The starting design is a 69-residue minibinder that lays its second and third helices across the strands of its target, a lipid/polyisoprenoid-binding YceI-like domain-containing protein from Domibacillus.

Target sequence: MDKIKWTVDYSQSSIIFDADQVKGLFHSYEAVIESVPGNLVAANIAFMVDLKSIDTGDKNRDAFLVSEKFFDVEKFPDMRFIANNILEHEEHQYELIGEFSLHGITRTESFYATFKGEAEDSDTHEKSSFKGSGTVKRSDYGLADGENMQGALTSDEVHFTLNIQLKKDS

Starting binder: MSEREELRRRLLELLRNGGSLSSSESFELFREFLREFRELGAGSDPEIQRLLFDVFREFFRARREERAR

This is the structural model for those sequences.
């Protein structure tokens, strides 16, 4: 069974994060997504996010987050995830176990996804969606100091929500 | 040479010689590396992981630059 290569519809997609009282998104990212019809645990999934594109709605907070005092994007410009294993827990509910890289540190993390697979519309275009979520502790990546302006992220846990719309790559 | 060692060498060669690939050629090649990485169970090999991320970063940068044009 051949893999389906998907193209991200960036205009309809988002990567959002939530750190307690601070919410934001990333404007720039790339994804590689391939699925196998009838066997979604065999899918291949990778993401890379441009950290400079962070947007919390507060320019002073955003400037701190990208500075050498936090992400240090001049040295570590992106965060990345590559799925190593995919487990199905419930129908259409998957755990992606993979390598997450942030701030020069790589750790195994789990993201949880619902993947609807192929959906047809009346215009013969093939579309689908991939919805994911995960939580990482920023202290695991050397990003523990969050006091004052600095309380720019008020929680050690950072919750990601990915809403990714896909078009079949021809 | 093992399949993992060959993957490692191909990733290194691409990083050293990667130059004039188009964005679409780069992404297709990355898809092939990602498939091999997964098939070989190379997730436990930190050097191959690092190289794969480095290749991904190179392709991401090239694609972003093309979109900015």
């Amino acid at each position: 069974m051949d893999k389906i290569k998907w193209t991200v519809d960036y205009s309809q997609s988002s990567i959002i994060f939530d750190a307690d009282q601070v919410k934001g998104l990333f404007h720039s990212y790339e994804a590689v997504i391939e699925s196998v019809p009838g066997n979604l645990v065999a899918a291949n999934i990778a993401f890379m996010v441009d950290l400079k594109s962070i947007d919390t709605g507060d320019k002073n907070r955003d400037a701190f987050l990208v500075s050498e005092k936090f992400f240090d994007v001049e040295k570590f410009p992106d965060m990345r995830f590559i799925a190593n294993n995919i487990l199905e827990h419930e129908e259409h509910q998957y755990e992606l176990i993979g390598e997450f890289s942030l701030h020069g540190i790589t750790r195994t993390e789990s993201f949880y996804a619902t993947f609807k697979g192929e959906a047809e519309d009346s215009d013969t275009h093939e579309k689908s969606s991939f919805k994911g979520s995960g939580t990482v502790k920023r202290s695991d990546y050397g990003l523990a100091d969050g006091e004052n302006m600095q309380g720019a992220l008020t929680s050690d846990e950072v919750h990601f929500t990915l809403n990714i719309q896909l078009k079949k790559d021809s | 040479m093992s399949e993992r060692e060959e993957l490692r060498r191909r990733l290194l060669e691409l990083l050293r010689n990667g130059g004039s690939l188009s964005s679409s050629e780069s992404f297709e090649l990355f898809r092939e590396f990602l498939r091999e990485f997964r098939e070989l169970g190379a997730g436990s090999d930190p050097e191959i992981q690092r190289l794969l991320f480095d290749v991904f970063r190179e392709f991401f940068r090239a694609r972003r630059e093309e979109r900015a044009r």

All structures and binding outcomes here are computed predictions, not measurements.

Helix 2 of the binder runs past target Lys5, Val32, Glu34 and Asn44. Helix 3 covers target Ala46, Met48 and Ile82, with arginines reaching toward target Glu30, Asp50 and Asp78. This design is the first running best.

## Mutant 1

Phe56Leu changes a ring resting on target Ala46, Phe47 and Met48, while Arg57Glu reverses a charge paired with target Asp78. This variant is predicted to bind far less tightly than the running best. No reliable pose emerges, perhaps because leucine covers less surface and glutamate repels Asp78.

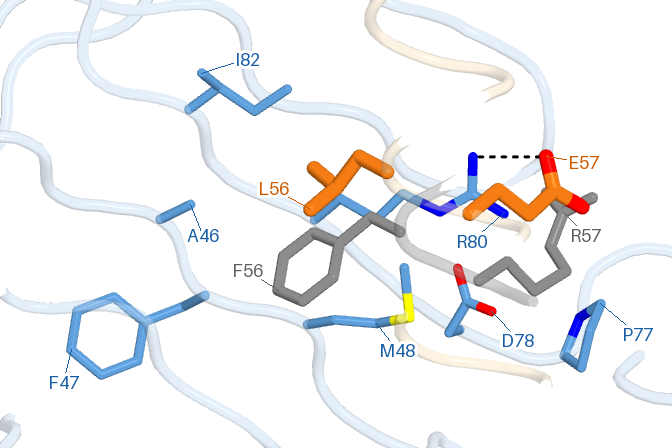
Phe56Leu and Arg57Glu near target Met48 and Asp78, with old side chains gray, new ones orange and target residues blue. Dashes in these pictures mark polar contacts in a single prediction; only those that persist from model to model count as bonds in the text.

## Mutant 2

Gly43Ala alters a loop residue grazing target Asn84 and Glu99; Arg50Glu replaces a helix 3 residue with no steady partner. The pair produces essentially unaltered predicted binding and is not kept. Glu50 forms a salt bridge with target Arg80, but small losses elsewhere may offset it.

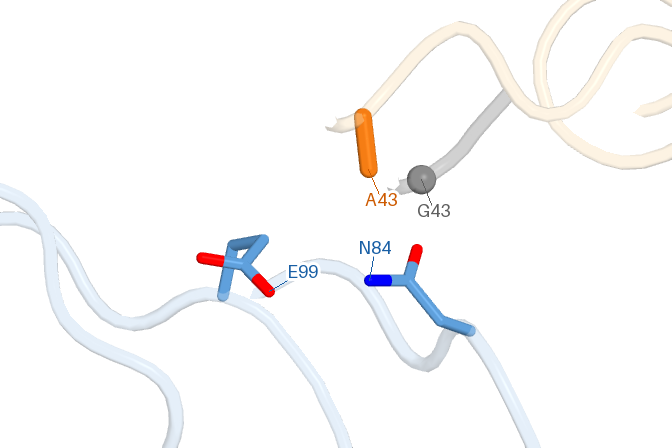
Gly43Ala beside target Asn84 and Glu99.

## Mutant 3

Arg35His changes the salt-bridge partner of target Glu34, and Phe60Met replaces a ring against target Tyr29, Glu30, Met48 and Asp50. In the model, this seems to hurt binding badly. The binder cannot be placed with confidence, and either lost interaction could be responsible.

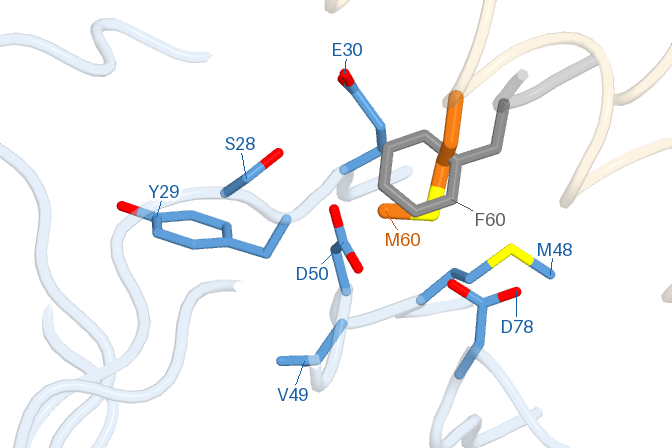
Phe60Met among target Tyr29, Glu30, Met48 and Asp50.

## Mutant 4

Phe27Arg and Phe37Tyr change helix 2 rings lying on target Val32 and Ile82, respectively. When they are introduced, predicted binding improves greatly, and both are carried forward. Arg27 only brushes target Asp169, and Tyr37 skims target Ile82 and Asn84. More polar groups may suit these surroundings, but such faint contacts hardly explain the gain.

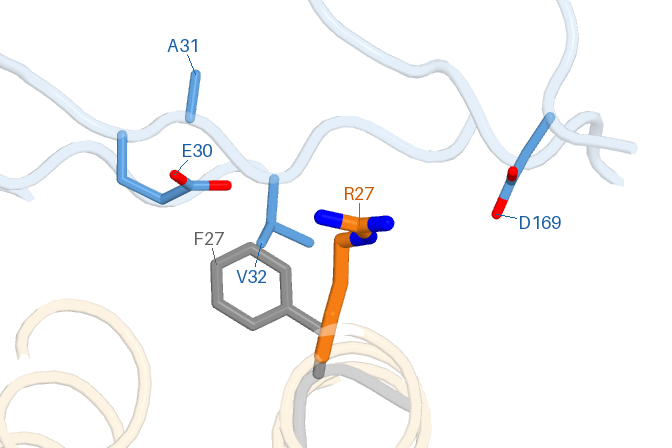
Phe27Arg near target Val32 and Asp169.

## Mutant 5

Arg35Asp and Arg63Leu replace arginines paired with target Glu34 and Glu30, respectively. In predicted binding, they make the design inferior to the running best. Asp35 finds target Lys3 instead, and Leu63 still touches Glu30. The new salt bridge apparently fails to repay those given up.

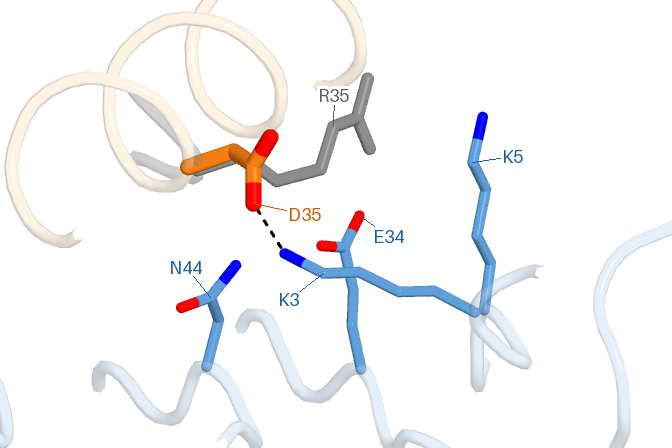
Arg35Asp near target Lys3 and Glu34.

## Mutant 6

Glu28Asp shortens an acid paired with target Lys5 but close to target Asp169; Gln49Val changes a residue against target Glu99. This variant is predicted to bind more tightly and becomes the running best. Asp28 keeps the salt bridge without crowding Asp169, which plausibly eases repulsion. Val49 stays on Glu99, and binder Tyr37 gains a hydrogen bond to target Asn84, so the credit may be shared.

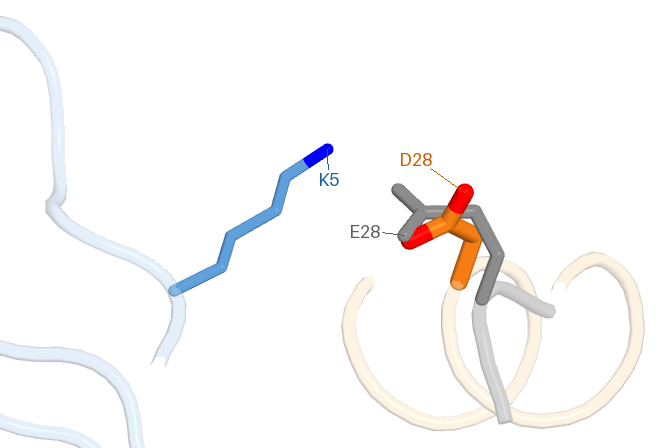
Glu28Asp beside target Lys5.

## Mutant 7

Leu34Ser and Phe56Val shrink residues that together cover target Val32, Asn44, Ala46, Phe47, Met48 and Ile82. The result is much weaker predicted binding. No convincing pose remains, probably because the smaller side chains cannot fill this largely hydrophobic center.

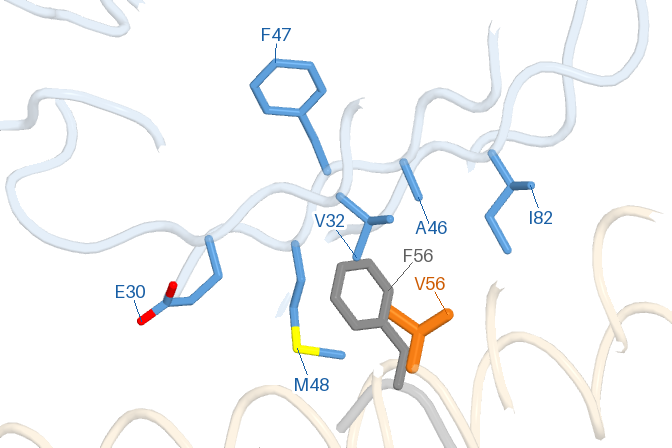
Phe56Val over target Val32, Ala46 and Met48.

## Mutant 8

Arg31Ile replaces an arginine that bonds to the target's Trp6 backbone and Asp169. Leu34Met changes a contact with target Val32, Asn44, Ala46 and Ile82. Together they seem to help modelled binding, and both are kept. Ile31 lies on target Lys5, Val32 and Glu34, while Met34 retains most of leucine's contacts. Nonpolar packing, including against the carbon stems of charged residues, may outweigh the lost polar bonds.

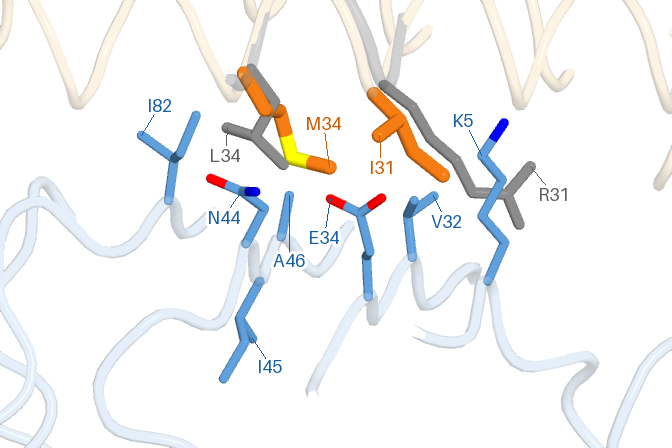
Arg31Ile and Leu34Met against target Lys5, Val32 and Asn44.

## Mutant 9

Val49Leu enlarges the residue on target Glu99, and Phe60Tyr adds a hydroxyl to a ring now on target Glu30 and Val32. With these in place, predicted binding declines sharply. Leu49 keeps its contact, Tyr60 hydrogen-bonds to target Ser28, and binder Met34 shifts. The contacts offer no clear explanation, and a new hydrogen bond evidently guarantees nothing.

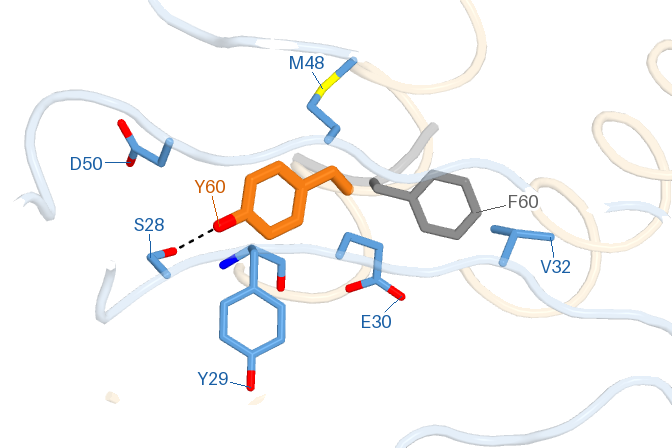
Phe60Tyr near target Ser28, Tyr29 and Glu30.

## Mutant 10

Phe56Ile and Phe60Leu replace rings that both touch target Glu30 and Val32, with Phe56 also spanning target Ala46 through Met48. They are expected to make binding far inferior to that of the running best. Each new side chain reaches only Met48, suggesting that hydrophobicity without a ring's breadth is insufficient here.

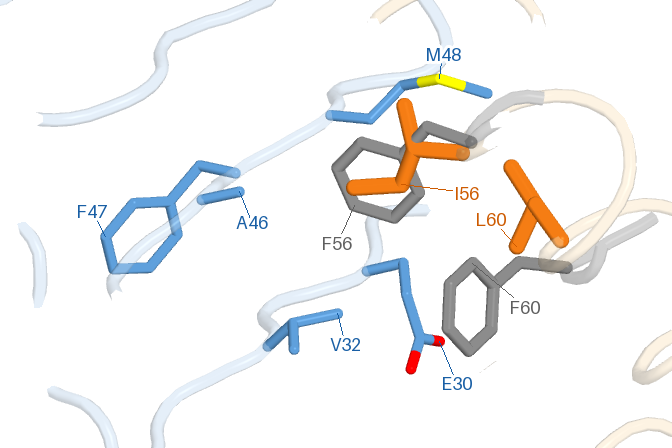
Phe56Ile and Phe60Leu over target Glu30, Val32 and Met48.

## Mutant 11

Phe60Met changes the ring on target Glu30 and Val32, and Arg64Asn shortens another neighbor of Glu30. This variant is predicted to bind about as tightly as the running best, which stays unchanged. Met60 still lies against Glu30, while Asn64 scarcely reaches it. Position 60 apparently can do without a ring in this setting.

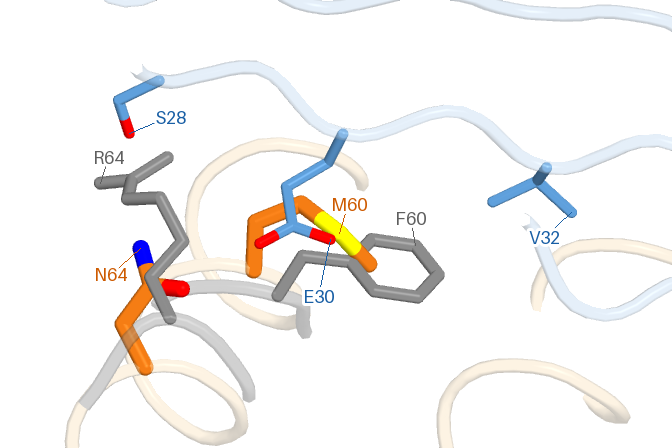
Phe60Met and Arg64Asn near target Glu30.

## Mutant 12

Arg35Thr replaces the partner of target Glu34, and Phe56Trp enlarges the ring over target Val32 and Ala46 through Met48. They produce weaker predicted binding. Thr35 hydrogen-bonds to target Asn44, and Trp56 keeps the old contacts while adding target Ala31. The lost salt bridge or the extra bulk could be the cost.

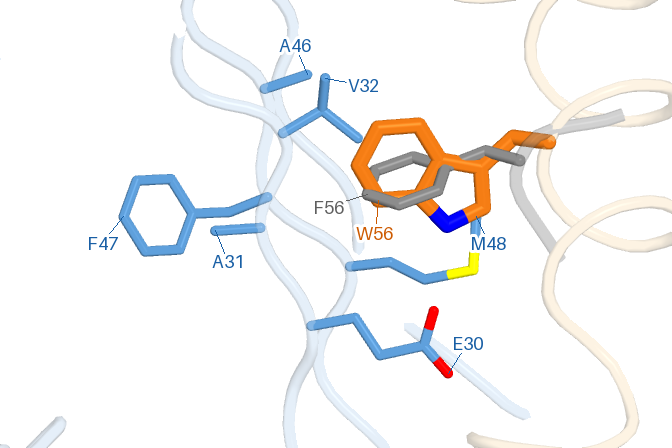
Phe56Trp over target Ala31, Val32 and Met48.

## Mutant 13

Arg50Glu returns at a position with no steady contact, now alongside Phe53Ser, which removes a ring from target Arg80, Phe81, Ile82 and Ser101. The combination seems to help computed binding and is carried forward. Glu50 forms a salt bridge with Arg80, and Ser53 hydrogen-bonds to the same arginine. Since Arg50Glu brought no gain in mutant 2, the serine or the pairing probably matters.

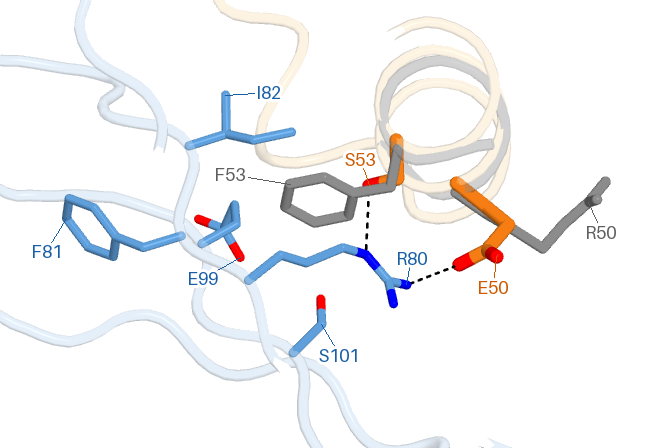
Phe53Ser and Arg50Glu around target Arg80 and Ile82.

## Mutant 14

Phe56Leu changes the ring spanning target Glu30 through Val32 and Ala46 through Met48; Phe59Pro replaces its neighbor on Glu30 and Val32. When both are introduced, predicted binding falls steeply. The model finds no dependable pose. Proline likely disrupts helix 3, compounding the loss of aromatic surface.

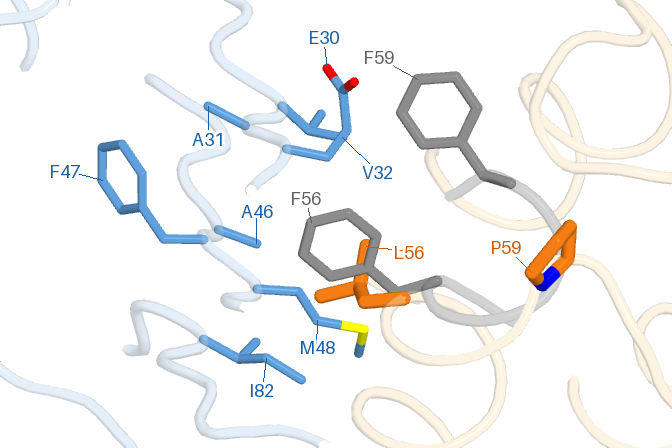
Phe56Leu and Phe59Pro, laid onto the earlier design's pose, near target Val32 and Met48.

## Mutant 15

Phe30Leu trims a ring on target Val32 and Ala46. Arg38Val replaces a hydrogen-bond donor to the target backbone at Ala43 and Asn84. Predicted binding is far inferior to that of the running best. The binder's placement becomes uncertain; valine's side chain cannot make those bonds, and leucine may leave a gap.

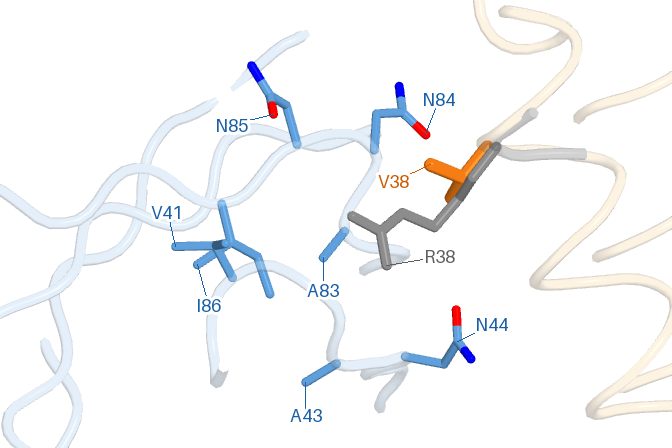
Arg38Val near target Ala43 and Asn84.

## Mutant 16

Phe56Ile and Phe59Val replace rings that share target Glu30 and Val32, the former also covering target Ala46 through Met48. This variant is predicted to bind far less tightly. No trustworthy pose results, perhaps because these beta-branched residues cover less surface and are less suited to a helix.

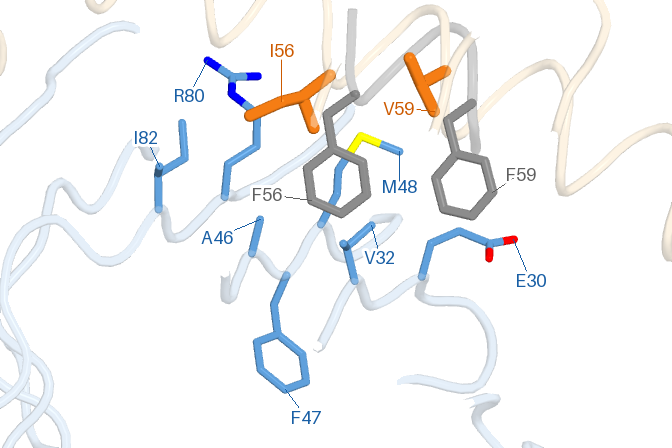
Phe56Ile and Phe59Val near target Val32, Ala46 and Met48.

## Mutant 17

Phe59Val again changes the ring on target Glu30 and Val32, this time with Arg67Glu, at a position touching target Tyr10. They produce much weaker modelled binding. Val59 reaches only Glu30, and Glu67 has no lasting contact. Lost packing on Val32 may matter, as may added negative charge near an acidic surface.

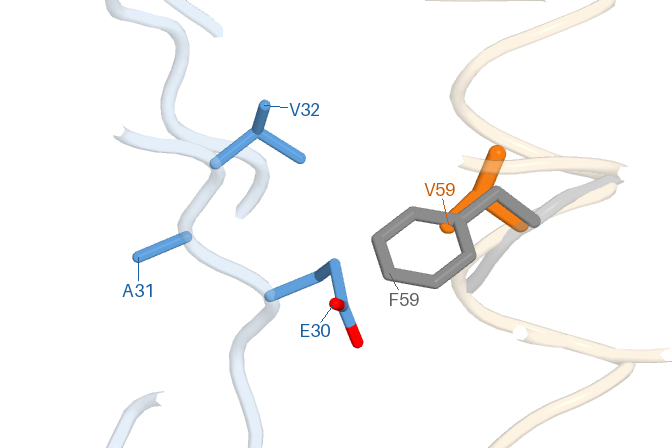
Phe59Val beside target Glu30 and Val32.

## Mutant 18

Glu50Asp shortens the partner of target Arg80, and Leu52Arg changes a residue resting on target Ile82. This seems to hurt predicted binding severely. No clear pose is found. Burying a charge against isoleucine is a likely penalty, though aspartate's shorter reach could contribute.

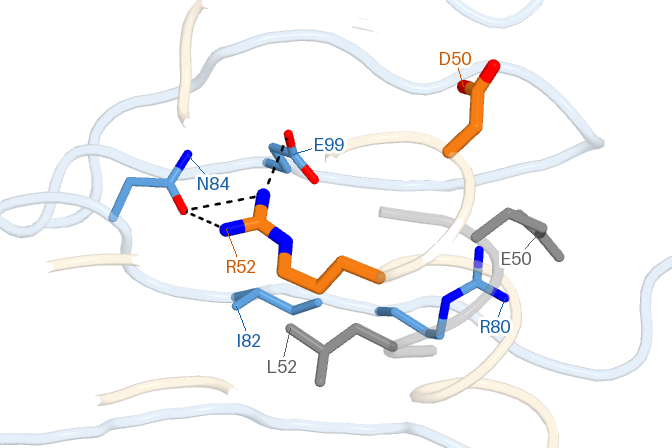
Leu52Arg and Glu50Asp near target Arg80 and Ile82.

## Mutant 19

Leu52Trp enlarges the residue on target Ile82, and Ser53Gly removes the hydroxyl bonded to target Arg80. With both introduced, predicted binding declines greatly. Trp52 still meets Ile82, but Gly53 hardly reaches Arg80, and binder Tyr37 loses its Ile82 contact and its bond to target Asn84. Tryptophan may crowd the interface, while glycine may loosen the helix.

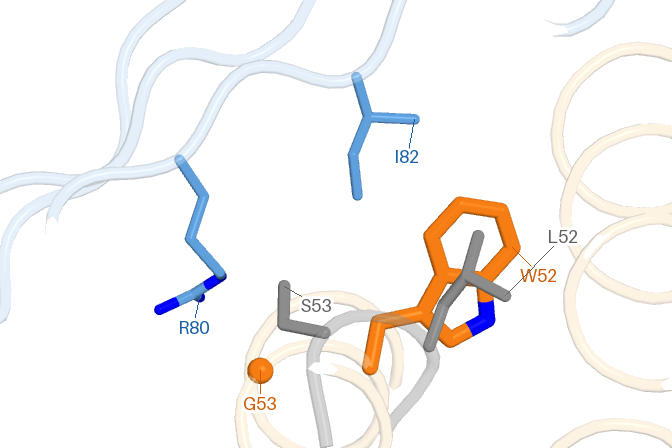
Ser53Gly and Leu52Trp beside target Arg80 and Ile82.

## What the predictions favor

The overall best is mutant 13, predicted to bind far better than the start. It carries Phe27Arg, Glu28Asp, Arg31Ile, Leu34Met, Phe37Tyr, Gln49Val, Arg50Glu and Phe53Ser.

Final binder: MSEREELRRRLLELLRNGGSLSSSESRDLFIEFMREYRELGAGSDPEIVELLSDVFREFFRARREERAR

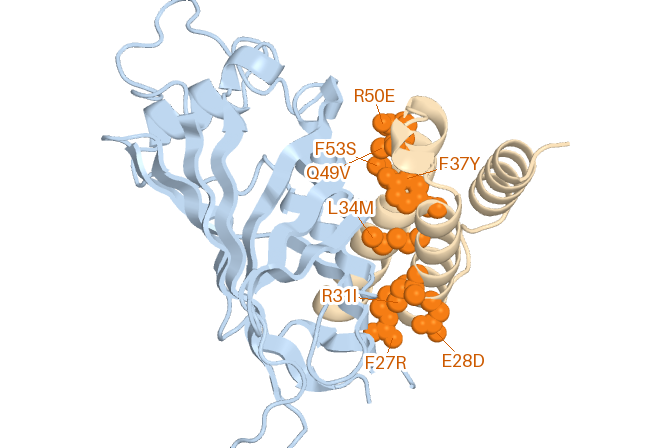
The final complex, with the target pale blue, the binder pale orange and side chains that differ from the start as orange spheres.

Because substitutions came in pairs, preferences at single positions are inferences. The predictions favor a hydrophobic center, with binder Phe30, Phe56 and Phe59 over the patch formed by target Val32, Ala46 and Met48. Binder Ile31 and Met34 extend this packing, and Leu52 offers a medium-sized nonpolar partner for target Ile82. Position 60 takes phenylalanine, or methionine in some settings.

Around that center they favor matched polar groups: binder Arg27 and Asp28 for target Asp169 and Lys5, binder Tyr37 and Arg38 for target Asn84 and the nearby backbone, and binder Glu50 and Ser53 for target Arg80. They also favor keeping the binder's arginines at 35, 57 and 63, near target acids.

They disfavor shrinking the central rings, putting charge or bulk at position 52, and placing proline or glycine in helix 3. Extra contacts alone are a poor guide, since neither mutant with a larger ring at 56 or 60 improves predicted binding.